Side-chain substitutions in a minibinder designed against ribonuclease VapC

The binder covered a largely helical surface of ribonuclease VapC from Candidatus Gottesmanbacteria, where aromatic and aliphatic side chains lay among acidic and basic ones. It was a 94-residue minibinder that presented its second and third helices to this surface. No experimental measurements underlie this account, and all structures and binding outcomes were predictions.

The target sequence, which may be one domain of the protein, was: MIVLLDTNILIDFFHDNPRAVALMKSLEGKQLRVSALTIMEIIHGAHKTKTPERYISEFKNFLADFSVDVWPIDEVVATRCGELLAVMEGHGIRLGVVDALLAATALYHKCSIVSGDRAFRKVPGLDVYPSA

The starting binder sequence was: MDLFDELDELIDSLESRFFRKMLKRILERVREAVRRRAPREDIEFLIRRFVRRVFVFSRELLEESGDPESRRNLRRLMRMARSLAATYRVDADF

Each step introduced one or more substitutions into the reference, meaning the best design up to that point, and compared the variant with it.

In the first step, the predicted effect of L61I on binding was negative. Leu61, in the binder's third helix, had rested against target Lys25, whereas isoleucine made no consistent contact. Binder Ser16 also lost its hydrogen bond to target Glu28. Leucine branches farther from the backbone and may have reached the lysine's aliphatic stem more easily. The starting design remained the reference.

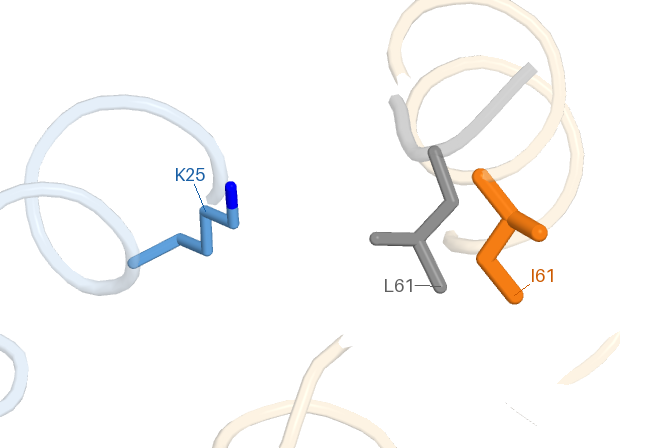
L61I beside target Lys25, with the old side chain in gray, the new one in orange and target residues in blue. In every panel, a dashed line is a polar contact in that particular model; only those that persist from model to model count as bonds in the text.

The binder next received R20A, and the predicted outcome was a large improvement. Neither arginine nor alanine at this second-helix position made lasting contact with the target, although binder Arg53 gained a hydrogen bond to the backbone of target Phe13. Alanine favors helices and removed a charge from a basic stretch, so the benefit may have been indirect, but the contacts did not account for its size. This variant became the reference.

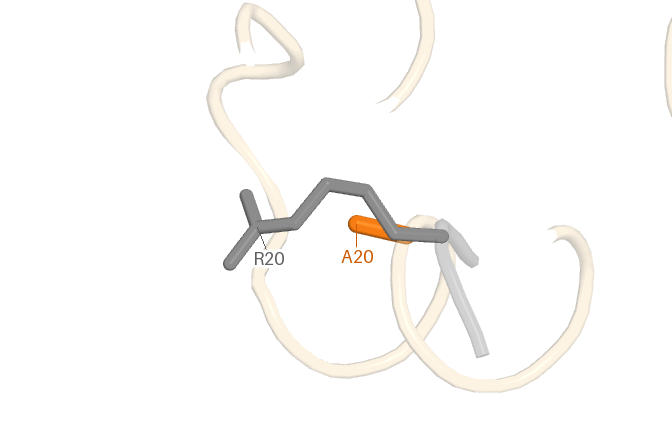
R20A, with no target residue near enough to be drawn.

With R53D/L61Q, the binder was expected to bind far less strongly. No reliable bound arrangement emerged, so new contacts could not be assigned. In the reference, third-helix Arg53 had engaged target Phe13 and formed salt bridges with Asp16 and Glu58, while binder Leu61 touched target Lys25. Placing aspartate opposite those carboxylates was a plausible cause, though its effect could not be separated from that of the glutamine. Both substitutions were discarded.

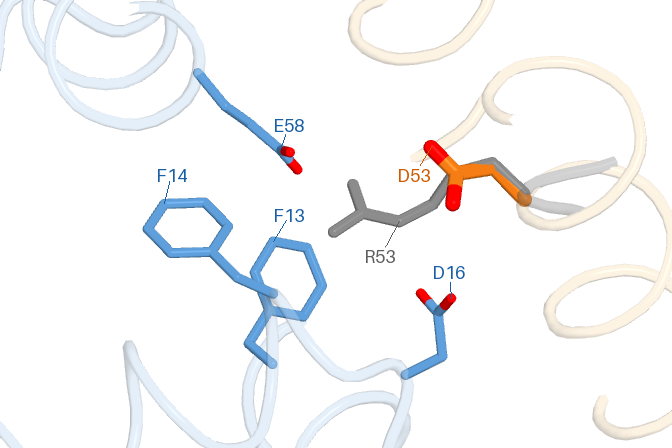
R53D in the variant superimposed on the reference pose, with target Phe13, Phe14, Asp16 and Glu58.

The modelled effect of R17E was unfavorable. Position 17, at the start of the binder's second helix, kept its backbone hydrogen bond to target Glu28, but farther along that helix Met22 lost contact with target Phe62 and Arg29 with target Asn61. A new negative charge near Glu28 may have shifted the helix. Arginine was retained.

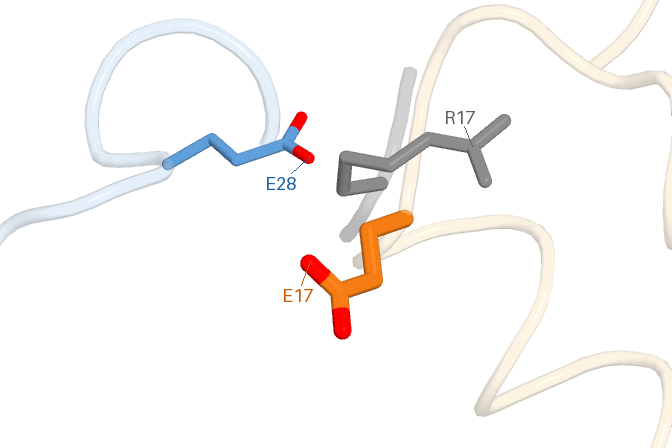
R17E beside target Glu28.

The following step introduced R52N, and predicted binding declined. Arg52, in the binder's third helix, had lain against target Asp16 and formed a salt bridge with it, whereas the shorter, neutral asparagine only grazed it. Neighboring Arg53 also lost its hydrogen bond and side-chain contact with target Phe13. This wider disturbance may have mattered more than the salt bridge itself. The reference was unchanged.

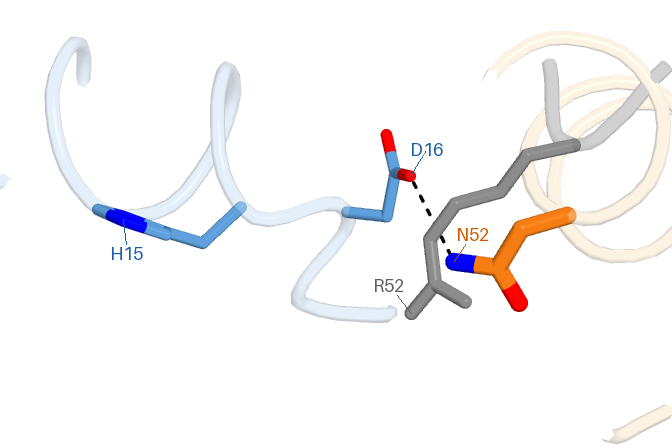
R52N with target His15 and Asp16.

Carrying F57L, the binder was predicted to bind less strongly. The ring of third-helix Phe57 had met target Phe13 and Val21, while leucine kept only a marginal contact with Val21. Binder Glu60 moved against target Val21 and Lys25, and binder Phe18 lost its packing with target Glu28. Leucine apparently fitted this setting less well, although the contacts alone did not establish why, and it was not kept.

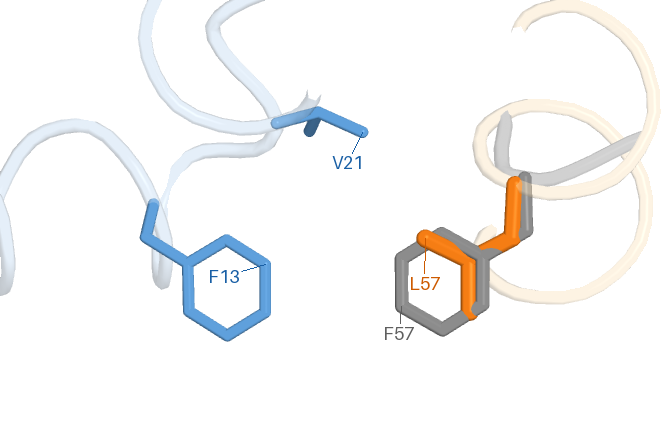
F57L with target Phe13 and Val21.

The computed effect of M22L on binding was negative. From the binder's second helix, Met22 had reached target Phe13, Phe62 and Phe66. Leucine kept Phe13 and Phe66 but missed Phe62, and binder Arg29 lost its salt bridge to target Asp65. The branched side chain may have seated the helix differently, so hydrophobicity alone seemed insufficient here. Methionine stayed.

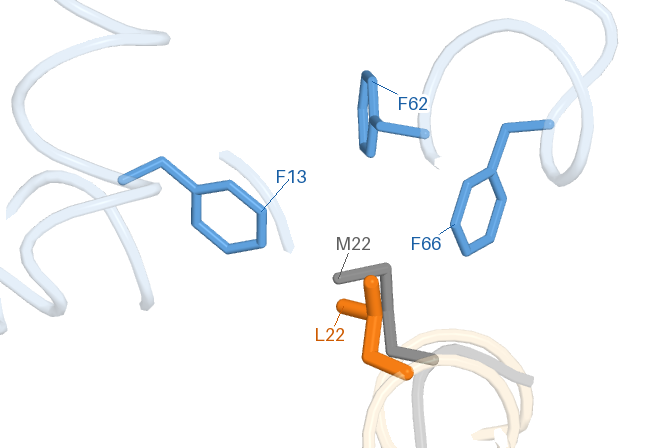
M22L with target Phe13, Phe62 and Phe66.

The substitution R52D was then made, with essentially no change in predicted binding. It replaced the salt bridge to target Asp16 with a nearby like charge, yet the binder's other contacts persisted. The bridge from position 52 therefore seemed dispensable, and the earlier decline with asparagine was more plausibly connected with the disturbance of binder Arg53. The reference kept Arg52.

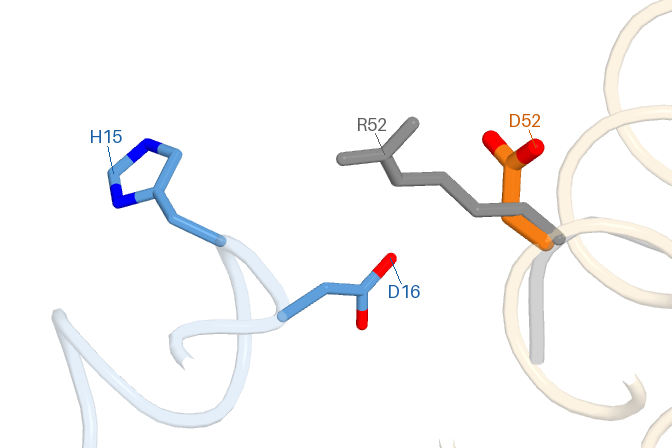
R52D with target His15 and Asp16.

When edited by F45Y/E64W, the binder was expected to bind more weakly. Both positions lay in its third helix. Tyr45 rested against target Arg54 as phenylalanine had, while Trp64 exchanged a salt bridge with target Lys25 for simple packing. Binder Met22 also lost contact with target Phe62. The missing charge pair was a reasonable explanation, but neither substitution was tested alone, and neither was adopted.

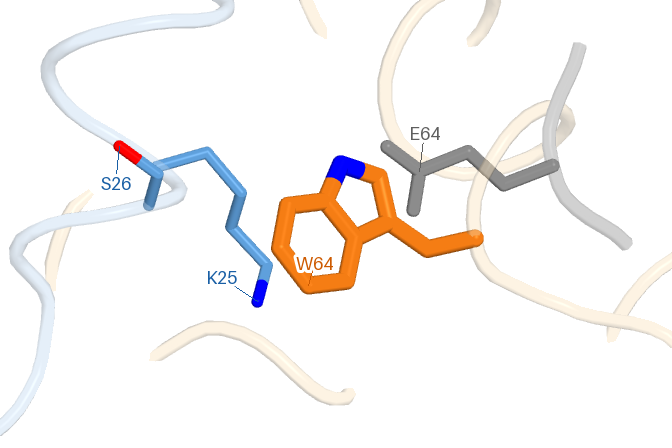
E64W with target Lys25 and Ser26.

The predicted effect of R29K was neutral. Arg29, in the binder's second helix, had contacted target Asn61 and formed a salt bridge with Asp65, whereas lysine only brushed Ser57 and Asn61. Binder Lys21 and Arg25 gained contacts with target Asp65 and Asn61, respectively, which may have compensated. Arginine remained in the reference.

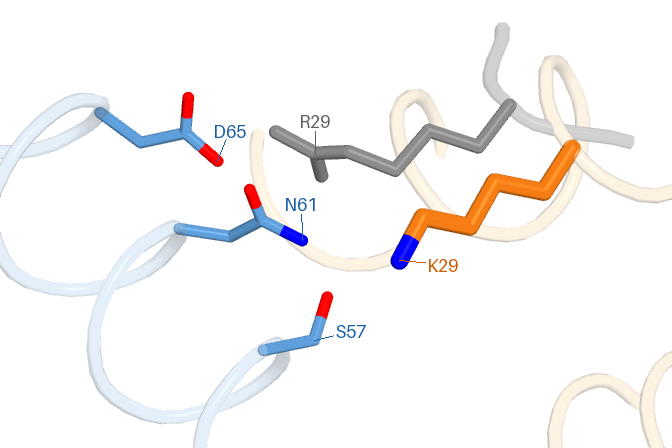
R29K with target Ser57, Asn61 and Asp65.

The next step introduced M22H/R25N into the second helix, and predicted binding improved. His22 gave up target Phe62 but stayed against Phe13 and Phe66 and added a hydrogen bond to Asp65. Asn25 also hydrogen-bonded to Asp65, replacing the arginine's salt bridge. Binder Lys21 gained a hydrogen bond to target Ser67, and binder Phe18 exchanged target Phe13 and Phe62 for Leu32. Histidine, a ring that also donates hydrogen bonds, seemed suited to this boundary between aromatic and acidic surface, although the gain could be credited only to the pair. Both entered the reference.

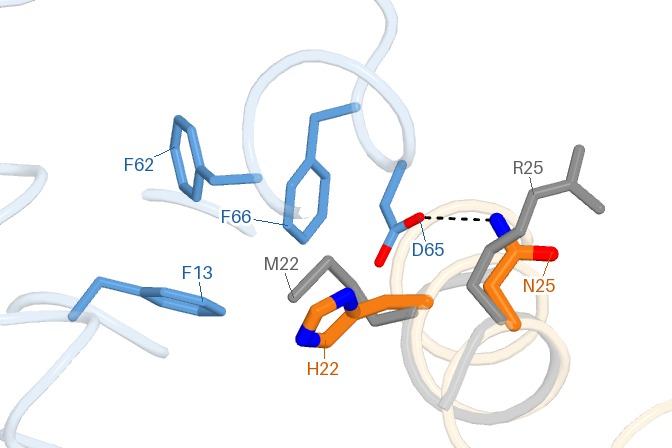
M22H/R25N with target Phe13, Phe62, Asp65 and Phe66.

With E60M, the binder was expected to bind about as strongly as before. Glu60, in its third helix, had touched target Ala22, and methionine extended this contact to Val21. The added nonpolar contact brought no evident benefit, perhaps because it lay at the exposed rim of the interface. Glutamate was retained.

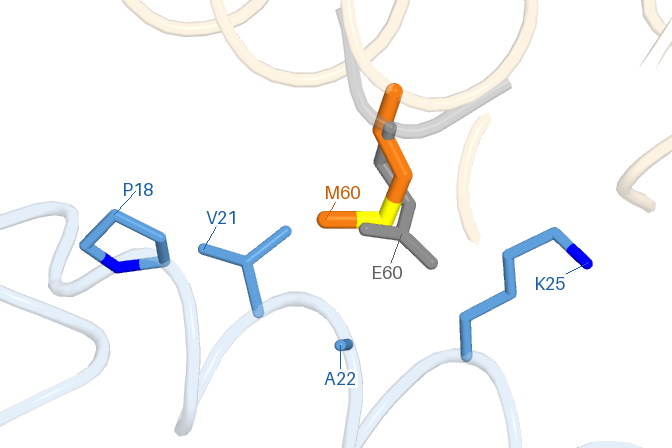
E60M with target Pro18, Val21, Ala22 and Lys25.

The modelled effect of S16A/L61E was negative. Alanine, in the loop before the binder's second helix, could not preserve the serine's hydrogen bond to target Glu28. Glu61 kept contact with target Lys25 and added a salt bridge, but nearby binder Phe57 lost target Phe13 and Val21. The new charge pair apparently did not offset the other changes, though the responsibility of each substitution was unresolved. Neither was carried forward.

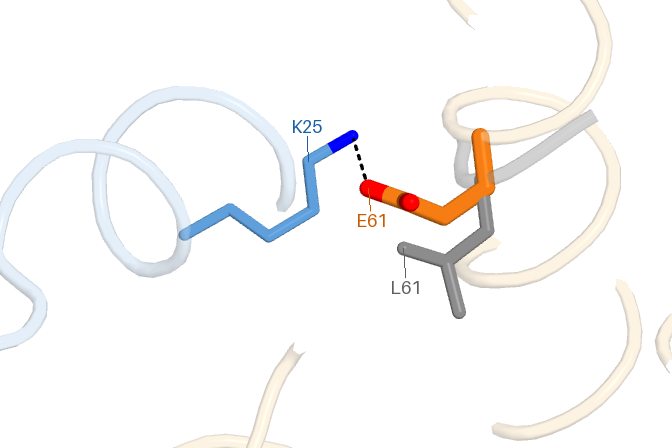
L61E beside target Lys25.

The binder then received F18L, which left predicted binding about the same. Second-helix Phe18 had contacted target Met24, Leu27, Glu28, Leu32 and Phe66. Leucine no longer reached Leu27 or Leu32 but kept the rest, including the backbone hydrogen bond to Glu28. Binder Arg49 lost its hydrogen bond to the backbone of target Phe14. A smaller hydrophobic side chain thus appeared adequate, although the reference kept phenylalanine.

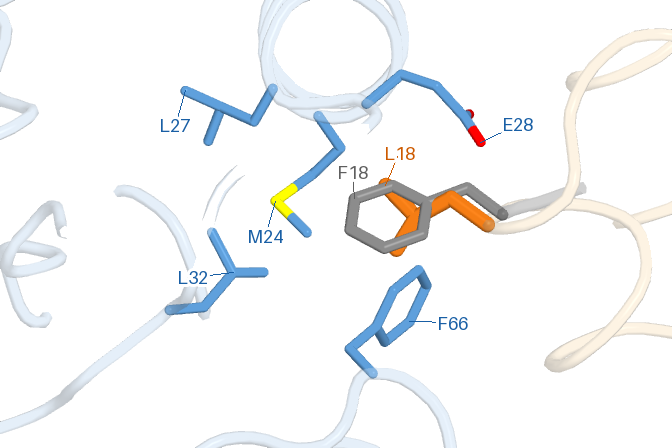
F18L with target Met24, Leu27, Glu28, Leu32 and Phe66.

Edited by H22I/F45Q, the binder was predicted to bind less strongly. Ile22 still met target Phe13 and Phe66 but could not hydrogen-bond to Asp65, and binder Lys21 lost its bond to target Ser67. Gln45 replaced aromatic packing against target Arg54 with a hydrogen bond. The result was consistent with a useful polar role for His22, but the loss of the ring at position 45 could also have contributed. Both were discarded.

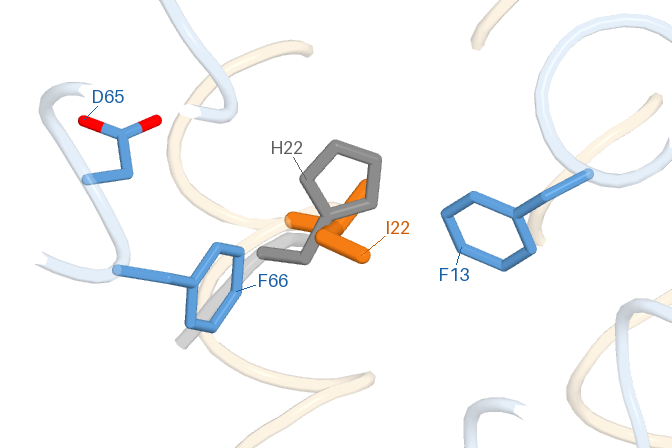
H22I with target Phe13, Asp65 and Phe66.

The computed effect of K21H was neutral. Histidine at this second-helix position stayed against target Asp65 but lacked the lysine's hydrogen bond to Ser67. That bond, made by a flexible side chain to a target loop, therefore seemed to contribute little. Lysine remained.

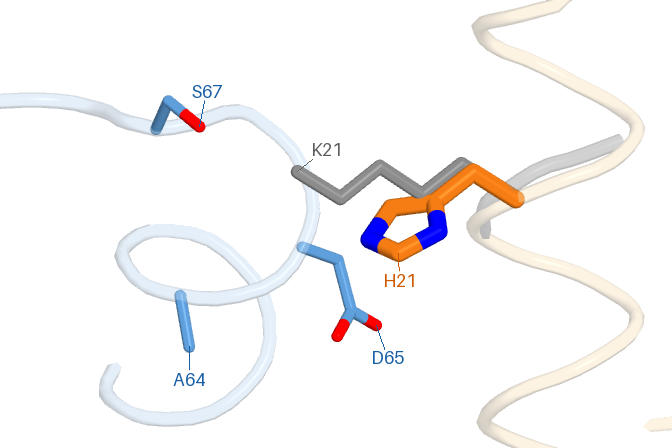
K21H with target Ala64, Asp65 and Ser67.

The pair R29Y/R49W was introduced next, and predicted binding declined sharply. Tyr29 still touched target Asn61 and exchanged the salt bridge with Asp65 for a hydrogen bond. In the third helix, Trp49 kept contact with target Glu58 but lost the arginine's salt bridges to Asp16 and Glu58 and its hydrogen bond to the Phe14 backbone. Since lysine had been tolerated at position 29 without the salt bridge, position 49 was the likelier cause, though this was not isolated. The reference stood.

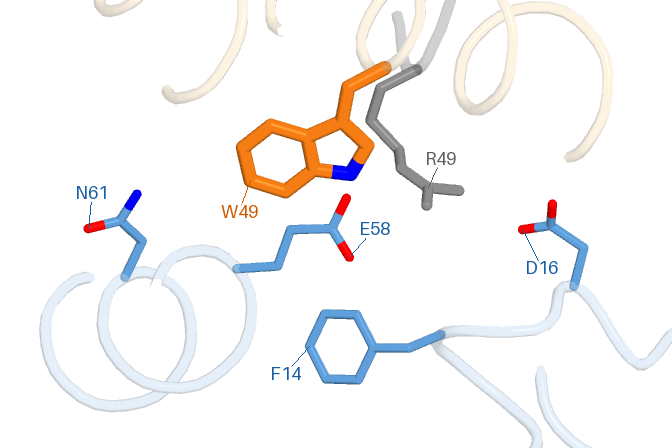
R49W with target Phe14, Asp16, Glu58 and Asn61.

With F57I, the binder was expected to bind more strongly. Isoleucine lost the ring's contact with target Phe13 and only skimmed Val21, much as leucine had. Elsewhere, however, binder Phe19 gained contacts with target Met24 and Phe66, and binder Ser16 with target Lys25. Isoleucine may have let the second helix settle more closely. Because leucine had been tested before M22H/R25N, the opposite outcomes could have reflected either side-chain shape or background. This variant became the reference.

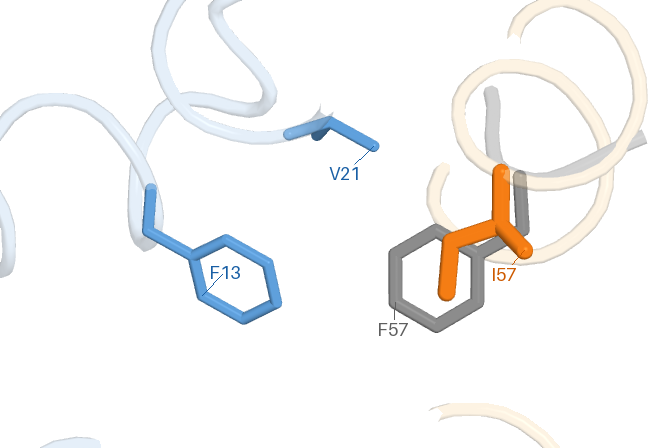
F57I with target Phe13 and Val21.

The predicted effect of N25D/R49P was strongly negative. Asp25 remained against target Asp65 but brought a like charge in place of a hydrogen bond. Pro49 made no consistent contact, losing the arginine's links to target Phe14, Asp16 and Glu58, and proline could also have distorted the third helix. Binder Arg29 lost its hydrogen bond to target Asn61. Either substitution could have caused the decline, and neither was kept.

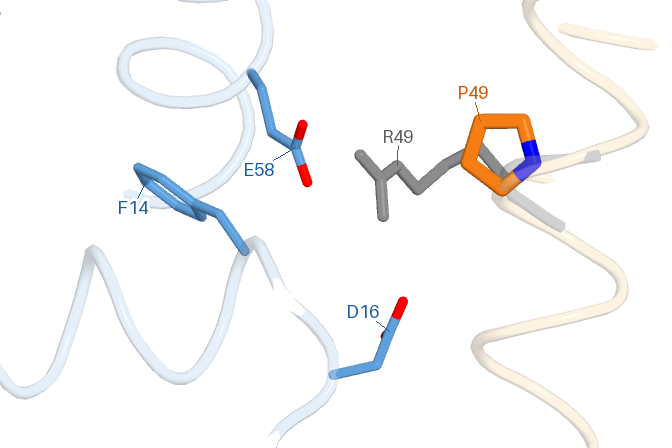
R49P with target Phe14, Asp16 and Glu58.

The best design overall carried R20A/M22H/R25N/F57I. Its interface was modelled with confidence, and it was predicted to bind far better than the starting design.

Its sequence was: MDLFDELDELIDSLESRFFAKHLKNILERVREAVRRRAPREDIEFLIRRFVRRVFVISRELLEESGDPESRRNLRRLMRMARSLAATYRVDADF

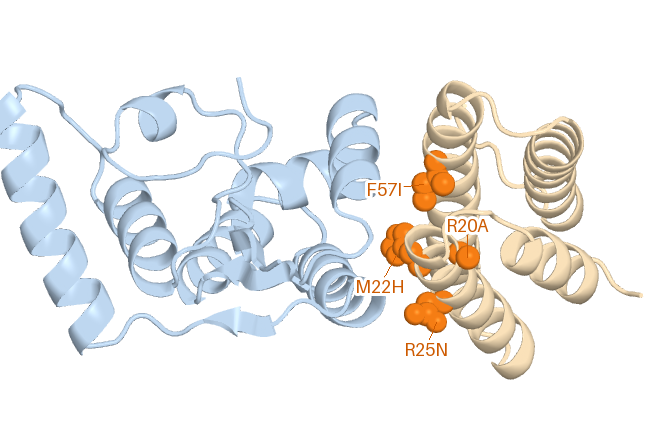
The final complex, with the target in pale blue, the binder in pale orange and the side chains that differed from the start as orange spheres.

Taken together, the predictions favored a binder that covered the target's nonpolar patch and complemented the charges around it. Binder Phe18 and Phe19 supplied hydrophobic contact around target Met24 and Phe66, with leucine adequate at position 18. His22 and Asn25, favored as a pair, combined packing on target Phe13 and Phe66 with hydrogen bonds to Asp65. Binder Arg49 and Arg53 faced target Asp16 and Glu58, and every variant that replaced either fared far worse, although each also carried a second substitution.

Toward the edges, the predictions favored keeping binder Ser16 and Arg17 beside target Glu28, Leu61 and Glu64 beside target Lys25, and Phe45 against target Arg54. Alanine at binder position 20 and isoleucine at 57 were preferred despite little or no direct contact, whereas positions 21, 29 and 60 each tolerated a replacement without gain. Features to avoid, some inferred only from paired substitutions, were acidic side chains at binder positions 17, 25 and 53, tryptophan or proline at 49, branched aliphatic residues at 22, asparagine at 52 and isoleucine at 61.